Student: The target is alpha-ribazole phosphatase from Urinicoccus.

Target sequence: MKISLIRHGQSQANVEGVYASIDTPLTSLGQESLKFLAQKPPQGDLYVSPAKRAIQTAEGIFSRPGKIEDRLLEISYGALEGLTFSQSQDSYPQEVKTWLENPFDNGPPQGESIKQLLDRVEDLLHSWIQKDHDVVAVTHEGVIRAFLALAVGKKESYFNFFIENASLSSLRVEGGFTQILQINYK

Starting minibinder: MTLKERFVEKLRENGFDVDEKDVLDIFESKKGDYIAVVRYKKYDNALLVAPIHPKDKDKLTIKSIAIFH

A model of the two together, with the target as the first chain:
Amino acid sequence: MKISLIRHGQSQANVEGVYASIDTPLTSLGQESLKFLAQKPPQGDLYVSPAKRAIQTAEGIFSRPGKIEDRLLEISYGALEGLTFSQSQDSYPQEVKTWLENPFDNGPPQGESIKQLLDRVEDLLHSWIQKDHDVVAVTHEGVIRAFLALAVGKKESYFNFFIENASLSSLRVEGGFTQILQINYK
Amino acid sequence: MTLKERFVEKLRENGFDVDEKDVLDIFESKKGDYIAVVRYKKYDNALLVAPIHPKDKDKLTIKSIAIFH
């Protein structure tokens, strides 16, 4: 089976330098960047993160609705959502320090660690493998990094992947192993 | 040369297009590394987090790079 992973287009939080929330929309540039994928959309069962920027991205690429999948949400920044880095330090100085010293084991206040993200993405990957249908997912950088780290079989590789806005990355699952086919196709 | 200037120079040597004004904080971790936090404009203002080891007092080594959007 094939899994196609699309990172949403540029969002308003990217431009403002704040931690995005579920309601953060695409910019007009983010919307325009979808034309490449809309010309030749990847095939498969369509899943979409419940975040507004992912829904807008799916609507800009596909002429059909996708299934909302909560496990495709970006790593949660919890209480830091909508803040700048400076504001997060002012409000949660020790929690931010603890998080950034070891983001694998620690999350922001009321947020997720990378380990927690990897666990929910691994659960989702397992459920898709059991269905054995081709999949298209519109999601976020952290989630795509998690899929790629799982495909390599080394969770510590999470930060070794950089995923561009409005890009396509793809995996193939066959014979009990996962292969990376593409990263950052645009 | 200030510590911030040294960290920016080291990041540039590793191919990161950063300026001193992009450095949001530098703090010392429990393990004795410095943690540099940078607003990385090239990638939509991502938060770049770099543990930097001050090996032999005069030589900085980037241990890893974490990027958050």
């Amino acid at each position: 089976m094939k899994i196609s992973l699309i990172r949403h287009g540029q969002s308003q939080a990217n431009v403002e330098g704040v931690y995005a929330s579920i309601d953060t929309p695409l910019t007009s540039l983010g919307q325009e960047s979808l034309k490449f994928l809309a010309q030749k959309p990847p095939q498969g069962d369509l899943y979409v993160s419940p975040a507004k920027r992912a829904i807008q991205t799916a609507e800009g690429i596909f002429s059909r609705p996708g299934k909302i999948e909560d496990r495709l949400l970006e790593i949660s920044y919890g209480a830091l959502e909508g803040l700048t880095f400076s504001q997060s330090q002012d409000s949660y100085p020790q929690e931010v320090k603890t998080w950034l010293e070891n983001p694998f084991d620690n999350g922001p206040p009321q947020g997720e660690s990378i380990k927690q993200l990897l666990d929910r993405v691994e659960d989702l990957l397992h459920s898709w493998i059991q269905k054995d249908h081709d999949v298209v997912a519109v999601t976020h950088e952290g989630v795509i990094r998690a899929f790629l780290a799982l495909a390599v079989g080394k969770k510590e590789s999470y930060f070794n992947f950089f995923i561009e806005n409005a890009s396509l990355s793809s995996l193939r699952v066959e014979g009990g192993f996962t292969q990376i086919l593409q990263i950052n196709y645009k | 040369m200030t510590l911030k200037e040294r960290f920016v120079e080291k990041l540039r040597e590793n191919g990161f297009d950063v300026d001193e004004k992009d450095v949001l904080d530098i703090f010392e971790s429990k393990k004795g590394d410095y943690i540099a936090v940078v607003r990385y404009k090239k990638y939509d203002n991502a938060l770049l987090v770099a543990p930097i080891h001050p090996k032999d007092k005069d030589k900085l080594t980037i241990k890893s790079i974490a990027i958050f959007h």

All structures and outcomes here are computed predictions, not measurements.

My claim for the first trial is that the F16Y/S64R variant is a better binder than the starting design. Agree or disagree?

Tutor: Agree, it is predicted to bind better. Neither old residue has a steady target contact, whereas Y16, in a loop, reaches target F162, and R64, on the fourth strand, lies against target F159. Covering these aromatic rings plausibly helps, though the credit cannot be divided. This variant becomes the incumbent, the best design so far, on which substitutions are made.

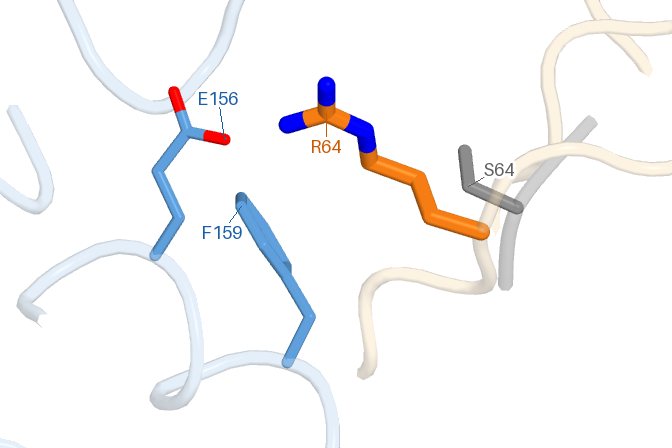
S64R with target E156 and F159, showing the old side chain in gray, the new one in orange and target residues in blue. Only one of the repeated predictions is pictured each time, with dashes for its possible hydrogen bonds; the text follows the consensus of the predictions, so the two can differ.

Student: Does the binder bind the target better with R39M/H69Y?

Tutor: No, it is predicted to bind worse, so the incumbent stays. M39 loses the arginine's hydrogen bond to the backbone of target G17. Y69 touches target R7, E141 and F162, but lacks the histidine's hydrogen bond to E141, and binder Y43 loses its own bond there. Added bulk seems a poor exchange for these polar contacts.

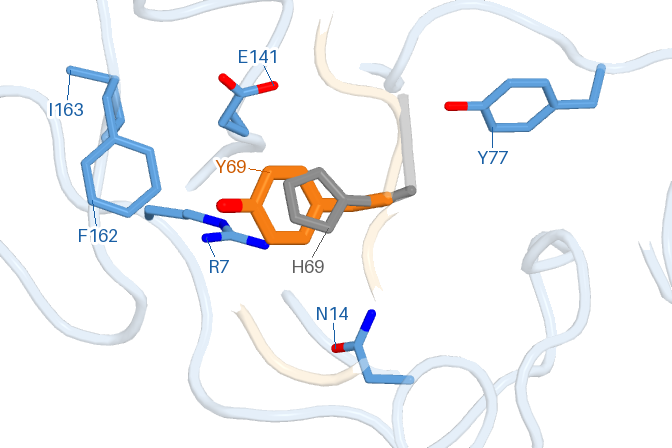
H69Y with target R7, N14, Y77, E141 and F162.

Student: Tell me whether V37I/A66E raises, lowers or preserves binding.

Tutor: It lowers predicted binding, and neither substitution is kept. Position 37 still meets target F85, and position 66 still meets target F159, while binder I35 loses touch with target L100. Placing a carboxylate beside a hydrophobic ring may be costly, but the larger isoleucine could also contribute.

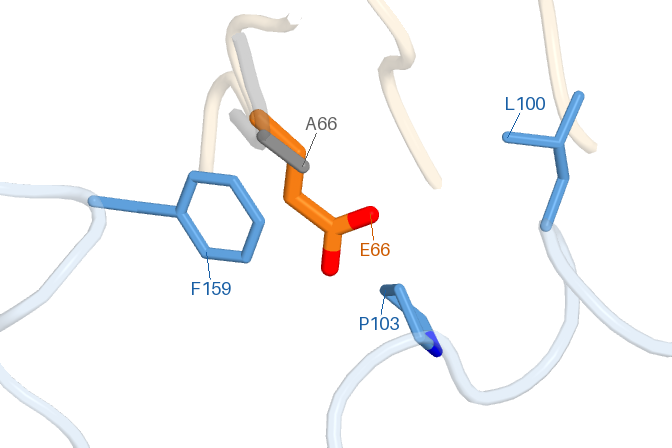
A66E with target L100, P103 and F159.

Student: Gain, loss or no change from R39L/Y43F/V49E/R64P?

Tutor: A predicted loss, and all four are dropped. L39 gives up target G17, and P64 gives up target F159. Without the tyrosine hydroxyl, F43 stays against target F162 but no longer hydrogen-bonds to target E141 or the backbone of target I163. E49 puts a charge where valine met the greasy target L100. Any of these could hurt.

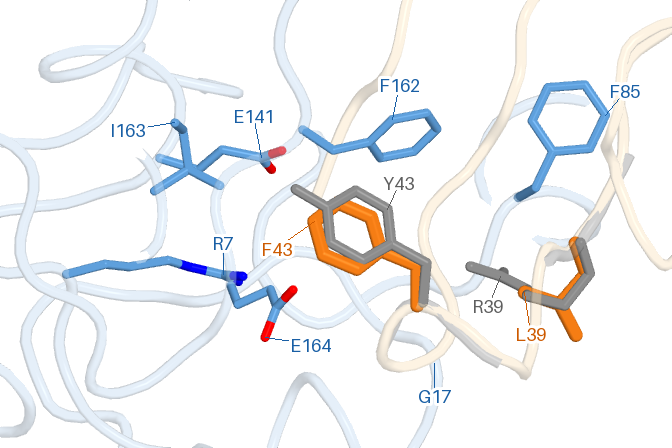
Y43F/R39L with target G17, E141, F162 and I163.

Student: Could F27W/V37A/D44G weaken the interaction?

Tutor: Yes, it is expected to weaken it, so the incumbent stands. W27 keeps the phenylalanine's contact with target K97, reaches target L100 and hydrogen-bonds to target E101. However, A37 offers target F85 less side chain, and G44 loses the aspartate's salt bridge with target R7. Binder Y43 also lets go of target E141. The losses apparently outweigh the additions.

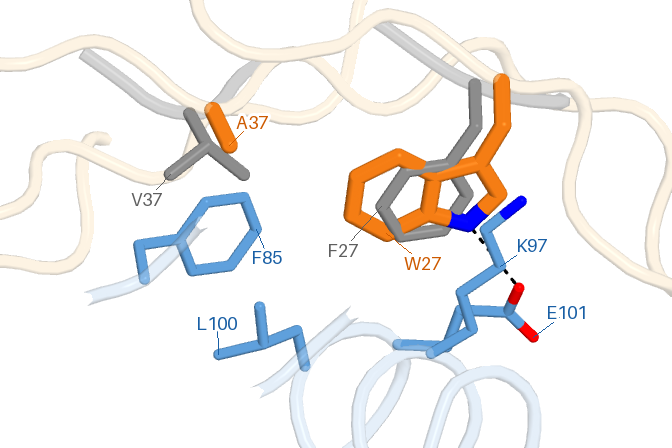
F27W/V37A with target F85, K97, L100 and E101.

Student: I claim that the R39Y/F68L variant is a better binder than the incumbent. Agree or disagree?

Tutor: Disagree; it is modelled to bind worse and is set aside. Y39 loses the link to target G17. F68 sits among target Y77, W99 and P103, and leucine no longer reaches Y77, suggesting that it fills this aromatic pocket less well. Binder Y43 also loses its hydrogen bonds to the target.

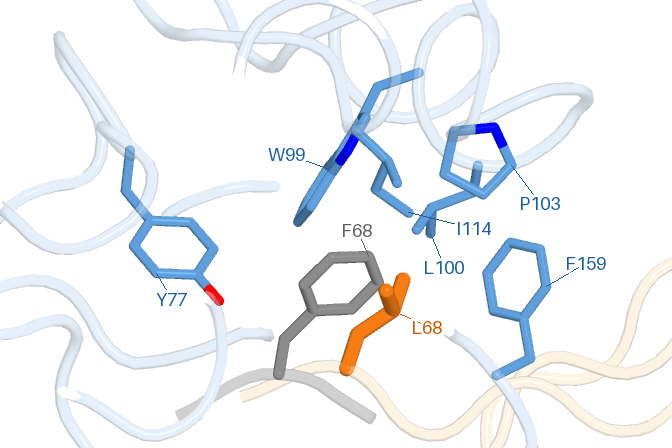
F68L with target Y77, W99, L100 and P103.

Student: Does the binder do better with L47W/A66L?

Tutor: No, predicted binding is worse, and the incumbent remains. L47 touches target Y19 and F85, whereas W47 trades F85 for target W99. L66 adds target P103 to the alanine's contact with target F159. Meanwhile, binder I35 and Y43 lose target L100 and E141, respectively, so the larger side chains may disturb the fit elsewhere.

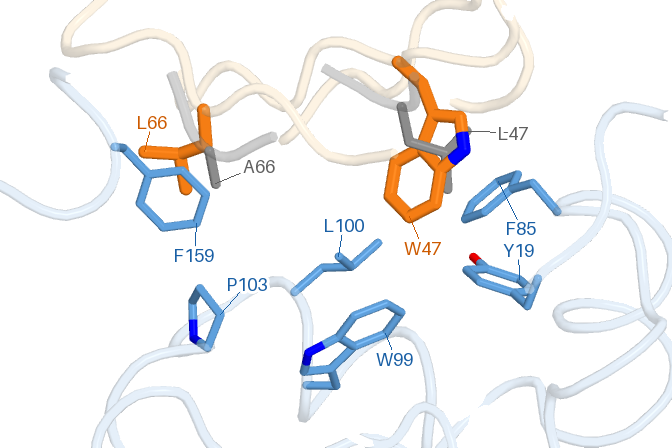
L47W/A66L with target Y19, F85, W99, P103 and F159.

Student: Does F27W/D44G/P51K/H69N raise, lower or preserve binding?

Tutor: It raises predicted binding, and all four enter the incumbent. W27 hydrogen-bonds to target E101, and K51 bonds to that residue's backbone, where proline had no steady contact. N69 exchanges the histidine's bonds to target E141 and Y77 for bonds to target R7, E74 and R53. G44 again gives up the salt bridge. Since F27W and D44G also appear in a losing trial alongside V37A, their company evidently matters, but no single substitution is isolated.

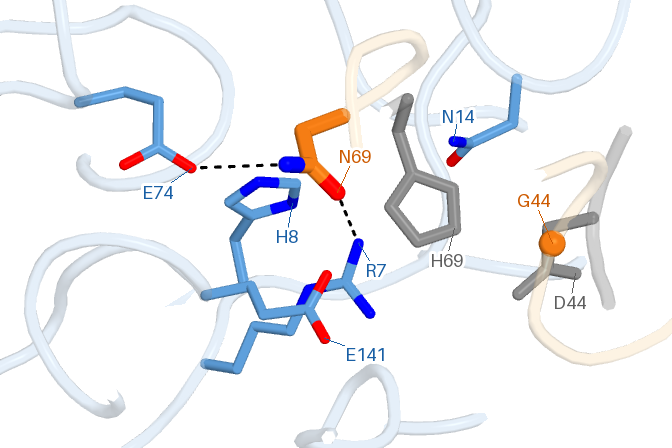
H69N/D44G with target R7, H8, N14, E74 and E141, the old binder laid onto the new pose.

Student: Is Y43H/A66Y a gain, a loss or no change?

Tutor: A predicted gain, and both are carried forward. In the incumbent, Y43 touches only target F162; H43 keeps that contact and hydrogen-bonds to target E141, a natural partner for an imidazole donor. Y66 lies against target P103 and F159, replacing the alanine's backbone bond to target Y77. Binder N45 and N69 also gain hydrogen bonds, so the benefit may be spread out.

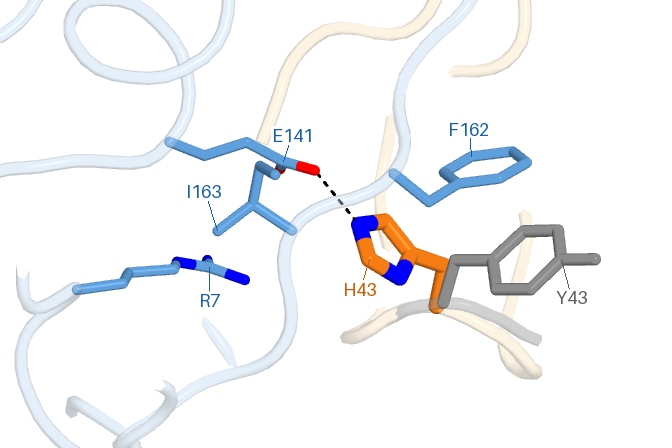
Y43H with target R7, E141, F162 and I163.

Student: Could W27S/G44T weaken the interaction?

Tutor: Yes, predicted binding is far weaker, and neither is kept. The variant cannot be placed on the target with confidence, so its contacts are unknown. Serine is probably too small to replace tryptophan against target K97, L100 and E101. Threonine might also strain the loop where glycine only grazes target N14.

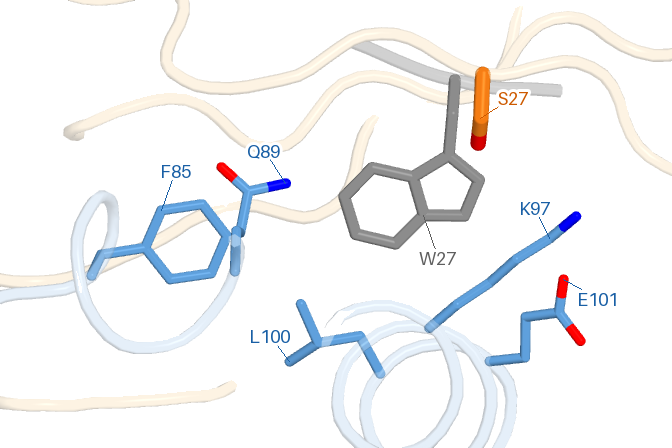
W27S with target K97, L100 and E101.

Student: My claim is that the L24I/I35Y variant binds better than the incumbent. Agree or disagree?

Tutor: Disagree; it is computed to bind far worse and is discarded. Position 24 still touches target F85, and position 35 target E101, but the binder shifts. Its D25, S29 and R39 lose contacts with target Q89, E101 and G17, respectively. The altered branching or the larger ring may fit poorly in the original pose.

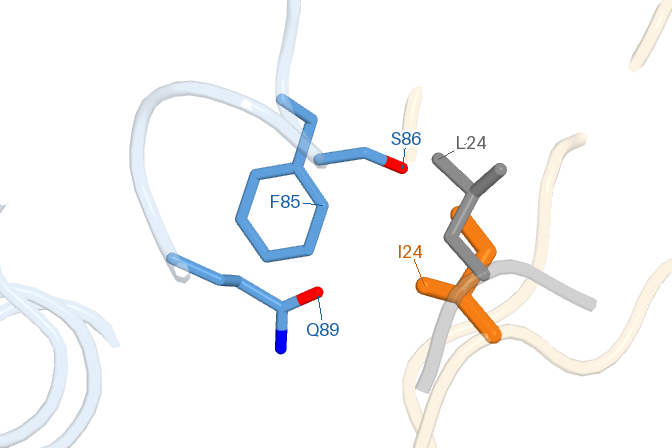
L24I with target F85, S86 and Q89.

Student: Is binding better with G44E/N45Q?

Tutor: No, it is predicted to be far worse, so the incumbent holds. N45 hydrogen-bonds to the backbone of target N14 and V15, whereas Q45 merely rests against target G17, which binder R39 no longer reaches. E44, like glycine, only brushes the target. Backbone bonds demand precise geometry, so the longer amide may be misplaced.

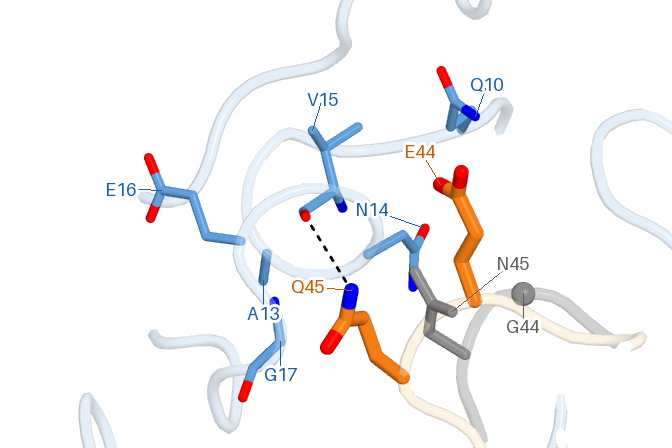
N45Q/G44E with target Q10, N14, V15 and G17.

Student: Tell me whether N14H/E20D/Y66A in the binder raises, lowers or preserves binding.

Tutor: It raises predicted binding, making this the incumbent. Binder positions 14 and 20 have no steady target contact before or after, so contacts cannot explain any effect of theirs. A66 keeps target F159 but gives up target P103, while binder R64 gains hydrogen bonds to the backbone of target L100 and E101. Removing the ring may make room for the arginine, and Y66 appears dispensable despite arriving in a winning trial.

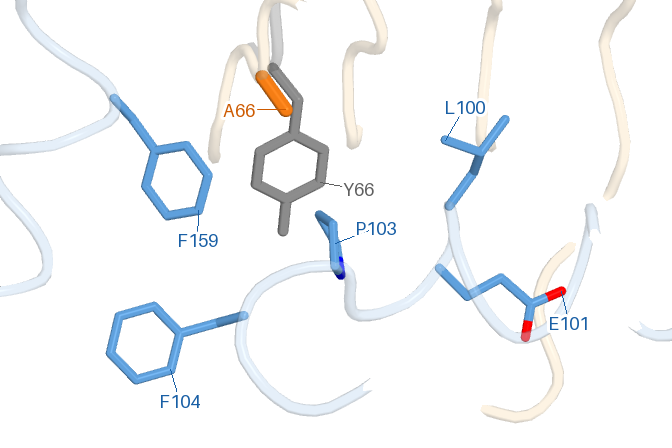
Y66A with target L100, E101, P103 and F159.

Student: Gain, loss or no change from L24M/R64D?

Tutor: A large predicted loss, and both are dropped. M24 still meets target F85. D64 forms a salt bridge with target R145, but abandons the arginine's contacts with target L100, E101, P103 and F159, and the pose shifts. A short acidic side chain cannot donate to backbone carbonyls as arginine does, which may explain the loss.

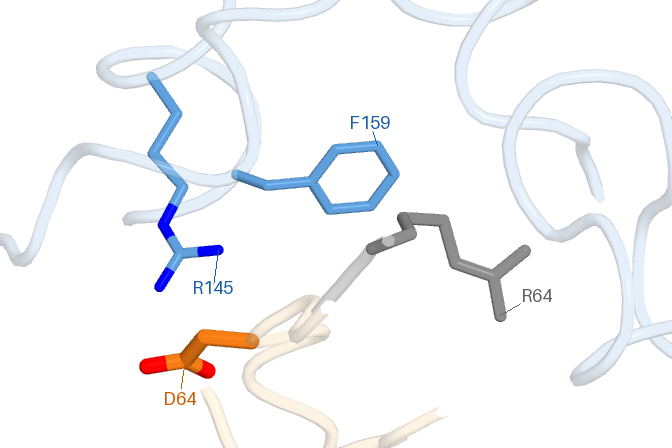
R64D with target R145 and F159, the old binder laid onto the new pose.

Student: Could S29N/N69D weaken the interaction?

Tutor: Yes, it is expected to, and the incumbent is unchanged. N29 only skims target E101, where serine sat closely. In the incumbent, N69 hydrogen-bonds to target N14, E141 and Y77. D69 gains a salt bridge with target R7 but lies near the like charge of target E74, and the binder moves, breaking its H43 bond to target E141. Repulsion may offset the new attraction.

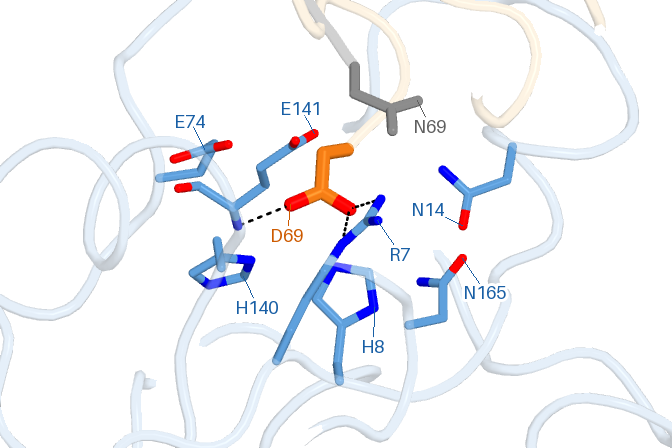
N69D with target R7, H8, N14, E74 and E141.

Student: I claim that the Y16L/R39H variant is a better binder than the incumbent. Agree or disagree?

Tutor: Disagree; it is predicted to bind far worse, and neither is kept. Y16 and R39 only lightly touch target F162 and G17, respectively, and their replacements make no steady contact. Such faint contacts do not explain so large a drop.

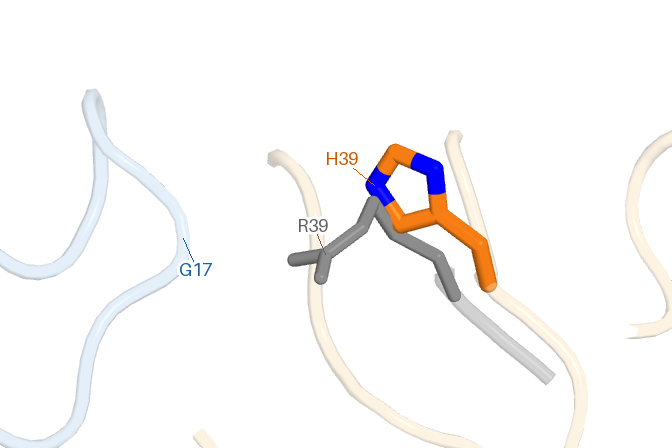
R39H with target G17.

Student: Which design is best overall?

Tutor: The incumbent from the thirteenth trial, which carries N14H/F16Y/E20D/F27W/Y43H/D44G/P51K/S64R/H69N. It is predicted to bind far better than the starting design, with a confidently modelled interface.

Final sequence: MTLKERFVEKLREHGYDVDDKDVLDIWESKKGDYIAVVRYKKHGNALLVAKIHPKDKDKLTIKRIAIFN

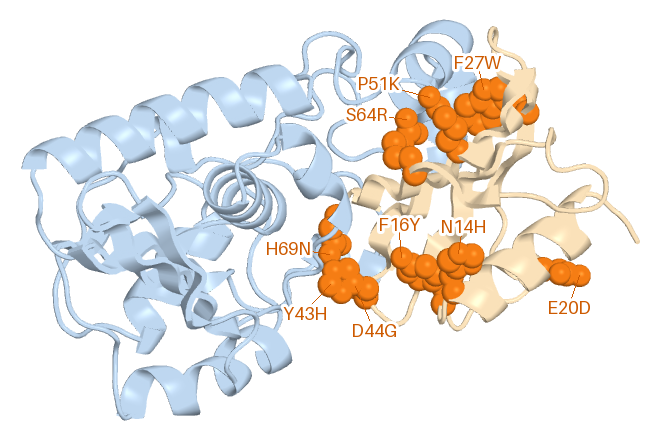
The whole final complex, with the target in pale blue, the binder in pale orange and side chains that differ from the start as orange spheres.

Student: What does this target want from a binder?

Tutor: The predictions favor a hydrophobic strand surface with well-placed polar groups around it, although grouped substitutions make each preference an inference. Binder L24, V37 and L47 cover target F85, binder V49 meets target L100, and the aromatic F68 fills the pocket at target Y77, W99 and P103.

Around target E101, they favor long or large hydrogen-bond donors: W27, K51 and R64, with a small A66 near the arginine. Compact polar side chains suit the other sites, with H43 and N69 at target E141, and N45 at the backbone of target N14 and V15. Binder R39 is worth keeping despite its faint contact, since every trial replacing it fares worse.

The predictions argue against acids at binder positions 49, 64, 66 and 69, smaller residues at 27 or 68, a longer amide at 45, and extra bulk at 35 or 47.